# Side-chain changes in a nanobody against ATG12

The target is the ubiquitin-like protein ATG12 from Ascidiacea.

Target sequence: EDAKTEDDRPTKVDVLLRPAGDAPILKKKKWQVDSAKTVEWVVGFLRKLLKCEDSDSLFLYVNQAFAPSPDRDIGSLYECFGSDEKLVLHYAKTQAWG

Starting nanobody, numbered sequentially along the chain: QVQLVESGGGSVQAGGSLRLSCAASGNISSFFLLGWFRQAPGKEREGVAALLVGYGMTYYADSVKGRFTVSLDNAKNTVYLQMNSLKPEDTALYYCAADRDIGSMLLLSEDNYKYWGQGTQVTVSA

Predicted starting complex, target first:
Amino acid sequence: EDAKTEDDRPTKVDVLLRPAGDAPILKKKKWQVDSAKTVEWVVGFLRKLLKCEDSDSLFLYVNQAFAPSPDRDIGSLYECFGSDEKLVLHYAKTQAWG
Amino acid sequence: QVQLVESGGGSVQAGGSLRLSCAASGNISSFFLLGWFRQAPGKEREGVAALLVGYGMTYYADSVKGRFTVSLDNAKNTVYLQMNSLKPEDTALYYCAADRDIGSMLLLSEDNYKYWGQGTQVTVSA
């Protein structure tokens, strides 16, 4: 019944980025992201980091199966899918329609 | 040890341009992240521009996007901030900052930067 301890809602989320399929392996896989940033923002960051051309596809998945809405914030994803104080996201250059 | 020294500050009328320089005592290409910050009197220091060395990736605060450009000259061991179309709101003490690693995608967060210069004053009069 100790309600005195507040839930610590992080303003920043630890994200672990893992490659899927033929995506390149990042040298730095663990990143801290502002919880207010969207999935689309993270994809944009990754596209620049991976030097994707405009015609290249880049997809972001939760648990290798769920592709979150581009406008969903990272904090919301962490609340729903986070574990062990981190959010694991997979990135892929090919579609996962199978 | 690495030292960062800013120069190029001064006074300019609104609409003018200035180019700030940040010279590194060590090999500047050994850094992964280079950035510029500014602090106006009575305000918190804020990130202005960042560059990821080797990736060619730059990032800017919305308030300066399209007006400021960060660049790196490896041969001169210097990072630059070209400031065009200056406004009185750009008046601040400008700092160069750097780090050999990056923990956060928040490229304009002070927490990413271990090394800091002493600052150079930019004053923009109306």

All structures and binding effects described here come from computation rather than measurement.

## Tyrosine 55 to isoleucine, aspartate 101 to arginine

This variant, altered in CDR2 and CDR3, is predicted to bind more weakly than the starting design. Tyr55 originally rests against target Leu49, and Asp101 forms a salt bridge with target Lys28. Arginine could repel that lysine, but the variant has no reliable pose to confirm this.

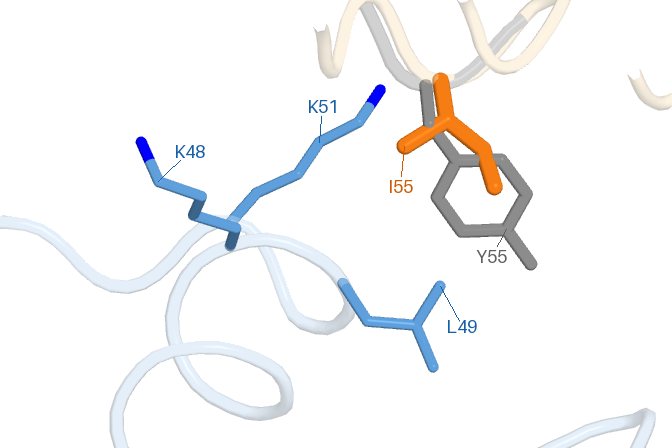
Tyrosine 55 to isoleucine, overlaid on the earlier pose near Lys48, Leu49 and Lys51, with the old side chain gray, the new orange and target residues blue. Dashes in these pictures mark polar contacts in a single prediction; the text follows the consensus of the predictions, so the two can differ.

## Methionine 105 to valine, aspartate 111 to tyrosine

These CDR3 changes are predicted to be very damaging, and the pose becomes uncertain. Met105 lies among target Trp31, Val33, Trp41, Val42 and Phe45, between a strand and a helix. Valine probably cannot fill this hydrophobic pocket, while tyrosine cannot keep Asp111's salt bridge with target Lys12.

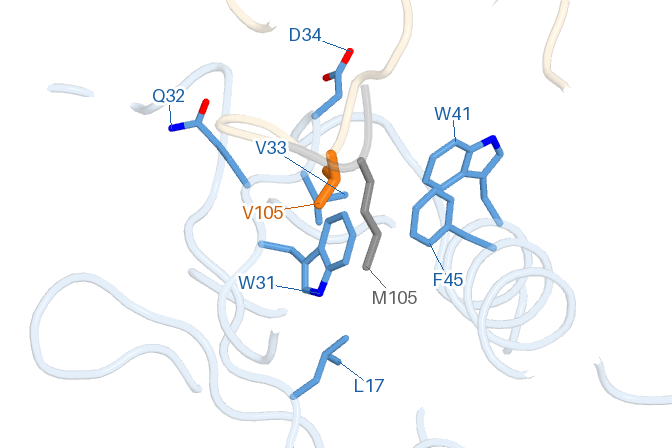
Methionine 105 to valine, overlaid on the earlier pose near Trp31, Val33, Trp41 and Phe45.

## Glycine 103 to aspartate, leucine 106 to arginine

This CDR3 pair is expected to hurt. Gly103 makes a backbone-to-backbone hydrogen bond with target Gln32, and Leu106 touches target Asp34. Arginine may be unwelcome near target Lys12 and Lys37, though the variant's placement is unresolved.

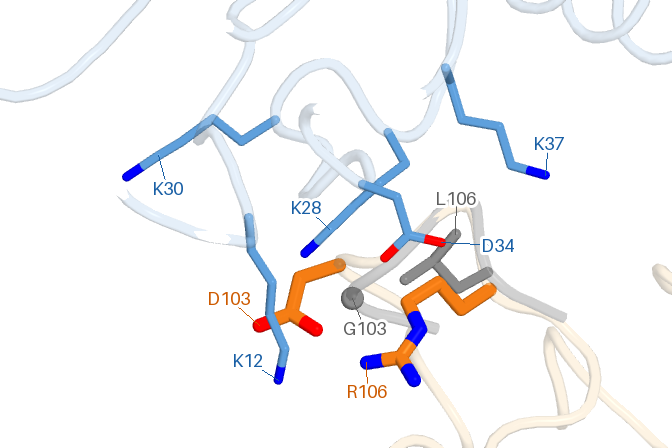
Glycine 103 to aspartate and leucine 106 to arginine, with Lys12, Lys28, Asp34 and Lys37.

## Tyrosine 59 to tryptophan, leucine 106 to glutamate

Predicted to bind more tightly, this variant becomes the working design. Tyr59 in CDR2 has no stable contact, whereas the larger tryptophan reaches Trp41, Phe45 and Lys48 on the target helix. Glu106 meets target Trp41 and forms a salt bridge with target Lys37. These gains apparently outweigh the like charge of nearby target Asp34 and the loss of Asp101's salt bridge.

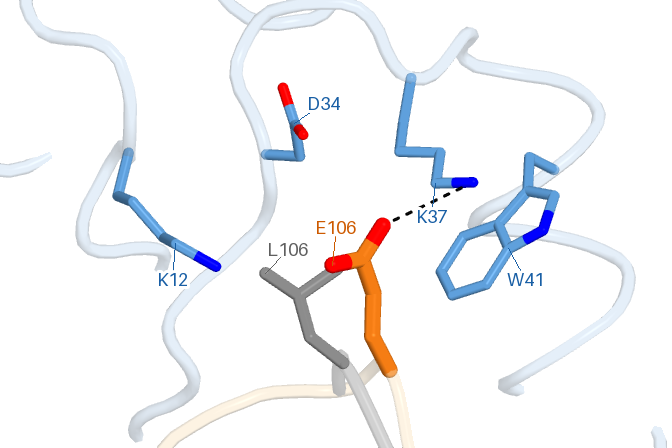
Leucine 106 to glutamate, with Lys12, Asp34, Lys37 and Trp41.

## Tyrosine 55 to isoleucine, aspartate 101 to methionine

The predicted effect is strongly deleterious, with no dependable pose. In the working design, Tyr55 contacts target Leu49 and its backbone hydrogen-bonds to target Lys51, while Asp101 only grazes target Lys28. Isoleucine has now appeared in both unfavorable pairs involving position 55, but never alone.

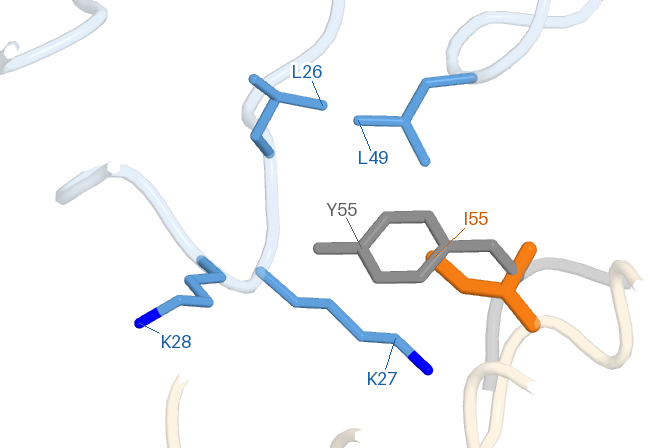
Tyrosine 55 to isoleucine, with Lys27, Lys28 and Leu49.

## Methionine 57 to glutamine, tryptophan 59 to aspartate

With these CDR2 changes, the nanobody is predicted to bind much more weakly. Gln57 keeps methionine's contacts with target Lys48 and Leu49 but loses Phe45, and Asp59 gives up all of tryptophan's contacts. Binder Phe32 reaches target Trp31 and Asp101 regains its salt bridge, yet uncovering the helix's hydrophobic face probably costs more.

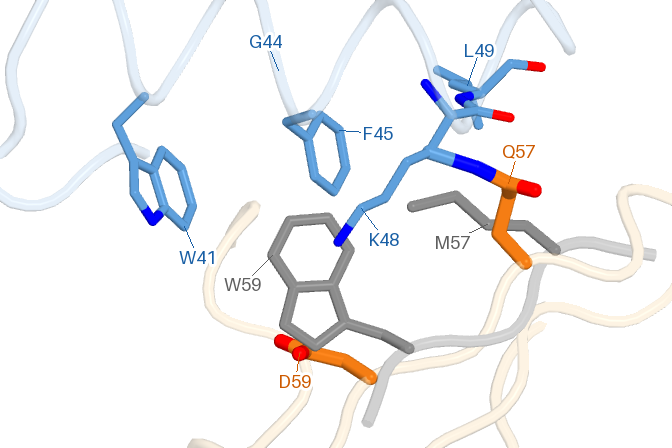
Methionine 57 to glutamine and tryptophan 59 to aspartate, with Trp41, Phe45, Lys48 and Leu49.

## Serine 104 to asparagine, methionine 105 to phenylalanine

This CDR3 variant is predicted to be highly harmful and cannot be placed reliably. Ser104 normally hydrogen-bonds to the backbone of target Gln32. At 105, a rigid ring may fit the pocket poorly compared with flexible methionine.

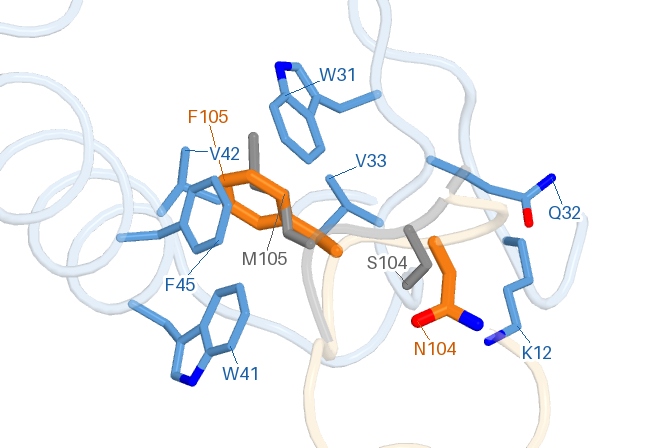
Serine 104 to asparagine and methionine 105 to phenylalanine, overlaid on the earlier pose near Trp31, Gln32, Trp41 and Phe45.

## Glycine 56 to leucine, serine 104 to asparagine

The combination is predicted to be neutral and is not retained. In CDR2, Leu56 turns glycine's slight contact with target Lys51 into a hydrogen bond from its own backbone, and Tyr55 bonds to the backbone of target Lys27. Asn104 trades serine's Gln32 hydrogen bond for one to target Asp34. Its tolerance here points to Phe105 as the preceding variant's likely problem.

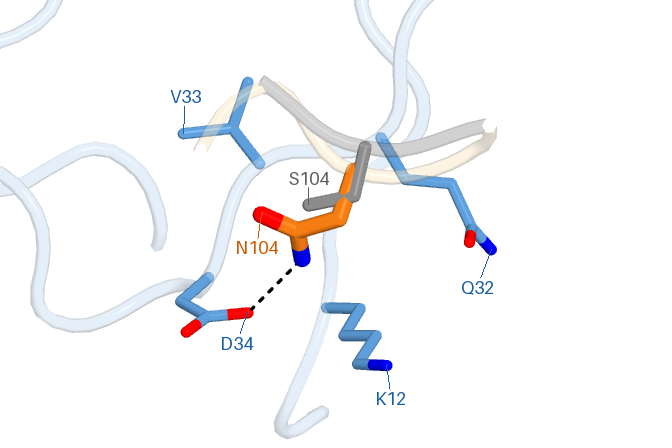
Serine 104 to asparagine, with Lys12, Gln32 and Asp34.

## Tyrosine 55 to phenylalanine, glutamate 106 to leucine

Together these are expected to hurt badly, leaving the pose in doubt. Position 55 loses its hydroxyl, and 106 loses the charge that pairs with target Lys37. Since the starting design also carries Leu106, the contacts do not fully explain so large a drop.

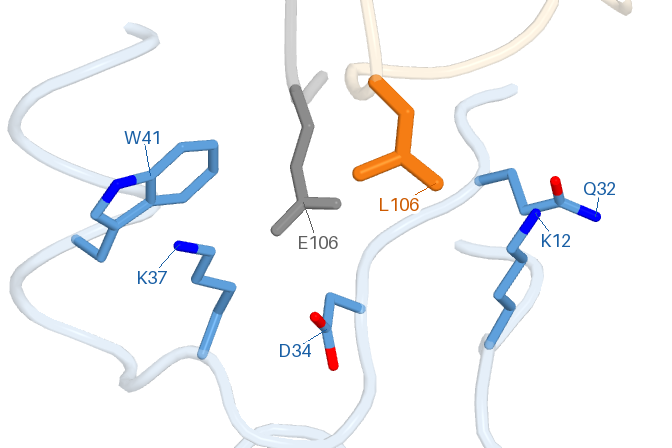
Glutamate 106 to leucine, with Asp34, Lys37 and Trp41.

## Glycine 54 to aspartate, tyrosine 55 to valine

This CDR2 pair is predicted to be advantageous and enters the working design. Where glycine has no lasting contact, Asp54 forms a salt bridge with Lys27 in a target loop. Val55 loses tyrosine's contact with target Leu49 but keeps the backbone bond to Lys51. The new charge pairing plausibly drives the gain, and an aromatic ring at 55 appears dispensable.

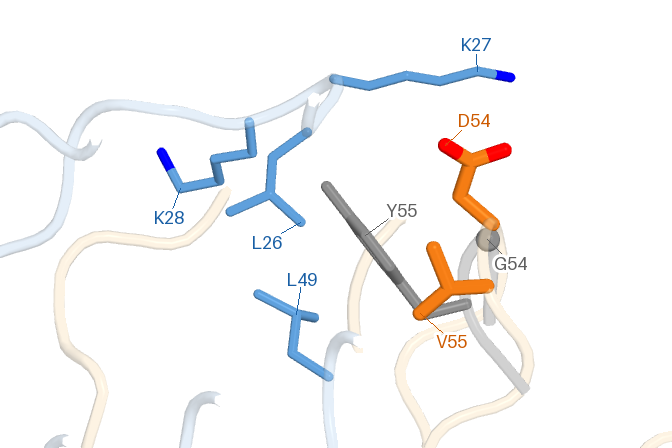
Glycine 54 to aspartate and tyrosine 55 to valine, with Lys27, Lys28 and Leu49.

## Aspartate 101 to threonine, leucine 107 to phenylalanine

Much weaker binding is predicted for this CDR3 variant, whose position is uncertain. Asp101 only brushes target Lys28, whereas Leu107 sits against target Phe45. A larger ring may crowd that contact, although the lost charge could also matter.

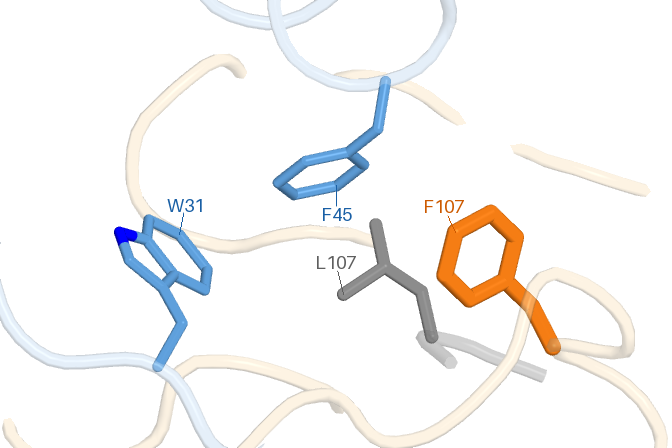
Leucine 107 to phenylalanine, with Trp31 and Phe45.

## Methionine 57 to tryptophan, leucine 107 to tryptophan

These changes are predicted to be severely damaging. Both original side chains contact target Phe45, and Met57 also covers Lys48 and Leu49. Two indole rings may be too bulky here, but no trustworthy pose shows this.

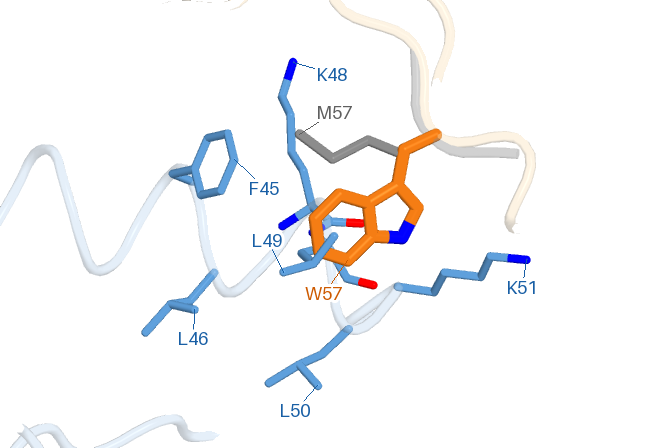
Methionine 57 to tryptophan, overlaid on the earlier pose near Phe45, Lys48 and Leu49.

## Methionine 57 to isoleucine, serine 104 to valine

The variant is predicted to bind more weakly. Shorter, branched Ile57 retains target Leu49 but loses Phe45 and Lys48. Val104 exchanges serine's hydrogen bond for contact with target Lys12. Binder Met105 and Glu106 gain strand contacts, while Ile102 stops packing against target Lys28 and Glu106 loses its Lys37 salt bridge. Reduced helix coverage is a plausible cause.

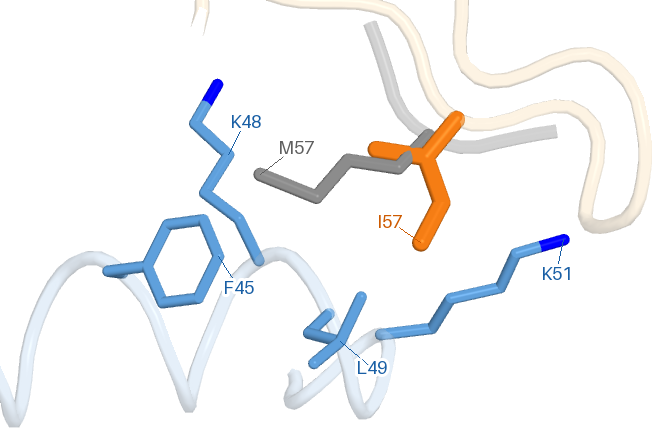
Methionine 57 to isoleucine, with Phe45, Lys48 and Leu49.

## Valine 55 to leucine, tryptophan 59 to phenylalanine

This CDR2 pair is predicted to be strongly deleterious and yields no convincing pose. Phenylalanine may be too small to span target Trp41, Phe45 and Lys48 as tryptophan does. Leucine might also disturb the loop geometry behind Val55's backbone bond to target Lys51.

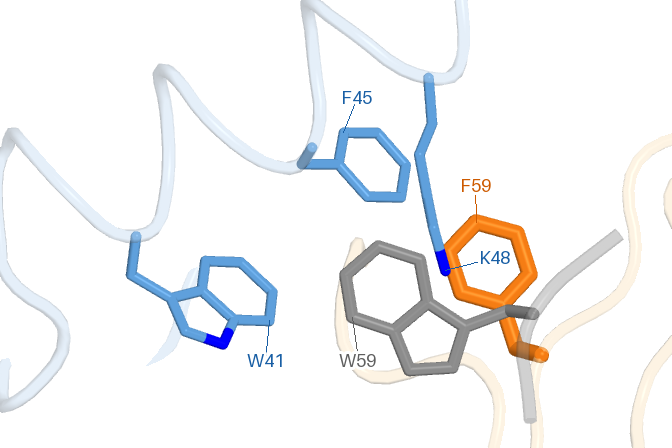
Tryptophan 59 to phenylalanine, with Trp41, Phe45 and Lys48.

## Glycine 103 to arginine, serine 104 to phenylalanine

These CDR3 changes are expected to help and are carried forward. Arg103 preserves glycine's backbone pairing with target Gln32. Phe104 gives up serine's hydrogen bond and lies against target Lys12 and Gln32, whose methylene groups can support a ring. Met105 adds target Val15, and Glu106 gains target Val33 and a hydrogen bond to the Asp34 backbone while losing its Lys37 salt bridge. Closer packing along the strands may explain the benefit.

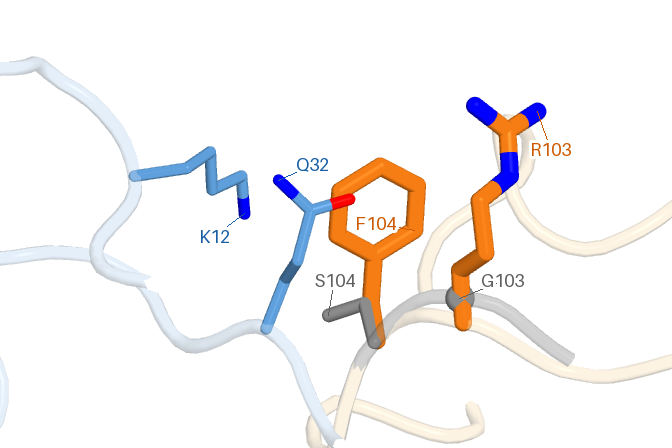
Glycine 103 to arginine and serine 104 to phenylalanine, with Lys12 and Gln32.

## Valine 55 to aspartate, leucine 107 to aspartate

The two aspartates are predicted to be very harmful, and the pose is unreliable. Replacing Leu107 would put a charge against hydrophobic target Phe45, probably at a cost in desolvation. Any effect on position 55's backbone bond to target Lys51 cannot be separated from this.

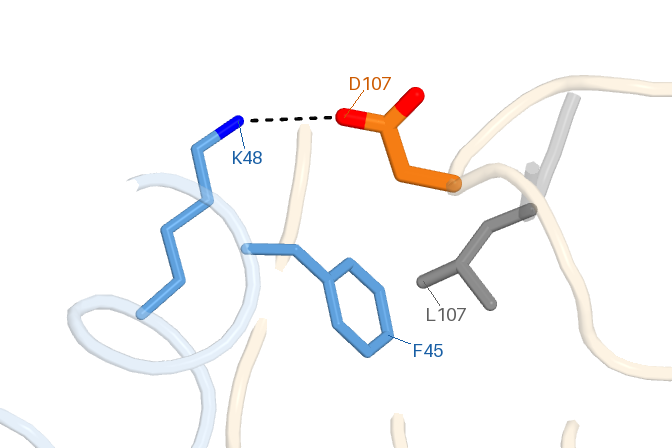
Leucine 107 to aspartate, with Phe45 and Lys48.

## Aspartate 54 to proline, methionine 105 to tyrosine

This variant is predicted to bind far more weakly, without a settled pose. Proline removes the charge that pairs with target Lys27 and constrains CDR2. Tyrosine brings a rigid, polar-tipped ring to Met105's pocket, where it probably fits poorly.

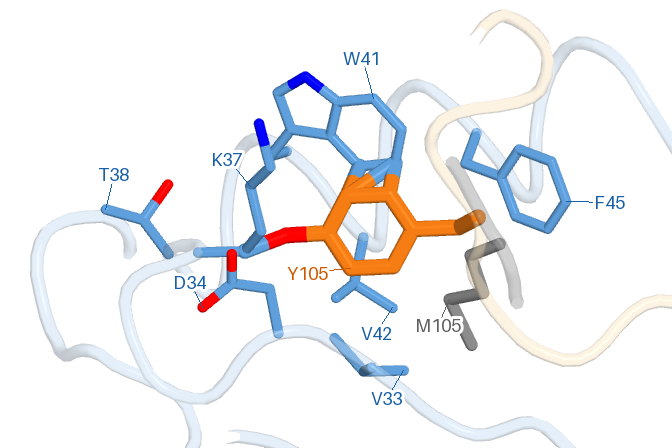
Methionine 105 to tyrosine, with Val33, Trp41, Val42 and Phe45.

## Threonine 58 to asparagine, arginine 103 to lysine

The changes are predicted to be tolerated, with essentially no gain, and are not kept. In CDR2, Asn58 skims target Lys48 just as threonine does. Lys103 maintains the backbone pairing with target Gln32 and adds packing there, while Val55 reaches target Leu49. Both positions appear to allow conservative replacement.

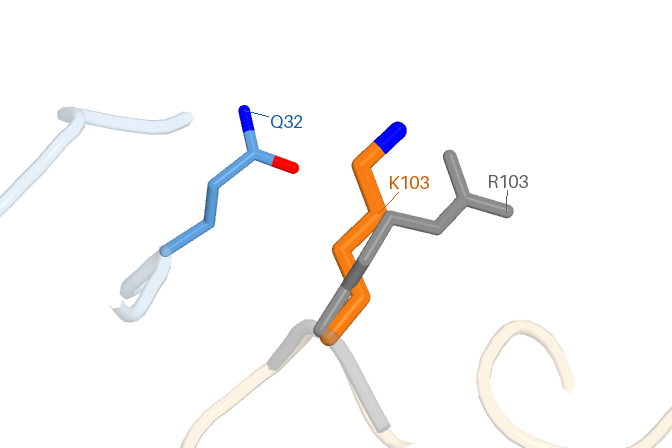
Arginine 103 to lysine, with Gln32.

## The final design

The best design carries Asp54, Val55, Trp59, Arg103, Phe104 and Glu106. It is predicted to bind much more tightly than the starting nanobody, with a confidently modelled interface.

Final sequence: QVQLVESGGGSVQAGGSLRLSCAASGNISSFFLLGWFRQAPGKEREGVAALLVDVGMTWYADSVKGRFTVSLDNAKNTVYLQMNSLKPEDTALYYCAADRDIRFMELLSEDNYKYWGQGTQVTVSA

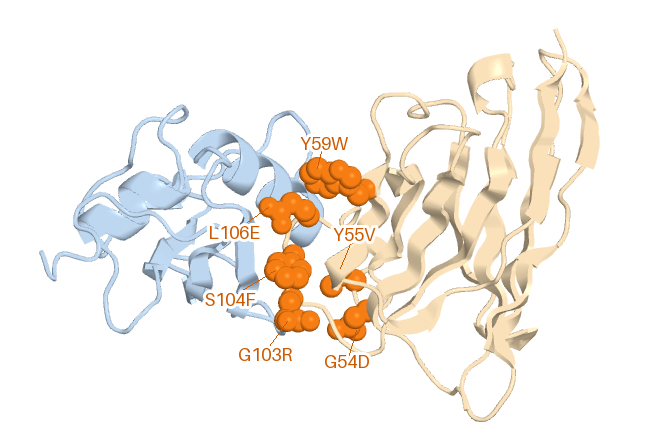
The final complex, with the target pale blue, the binder pale orange and the side chains that differ from the start as orange spheres.

## What the predictions favor against ATG12

The predictions favor a flexible hydrophobic side chain, binder Met105, in the pocket formed by target Val15, Leu17, Trp31, Val33, Trp41, Val42 and Phe45. They also favor covering the target helix around Phe45 with binder Met57, Trp59 and Leu107. Binder positions 103 and 105 pair through their backbones with target Gln32, flanked by hydrophobic Ile102 against target Lys28 and Trp31, and Phe104 against target Lys12 and Gln32.

Acidic side chains suit the lysine-rich rim: binder Asp54 pairs with target Lys27, and Glu106 ultimately with target Lys12. Valine suffices at binder position 55, whose backbone bonds to target Lys51.

Because every change is tested in a pair, individual preferences remain inferences. The predictions argue against valine or aromatic rings at 105, rings or a negative charge at 107, smaller residues at 59, and branched, polar or bulky replacements for Met57.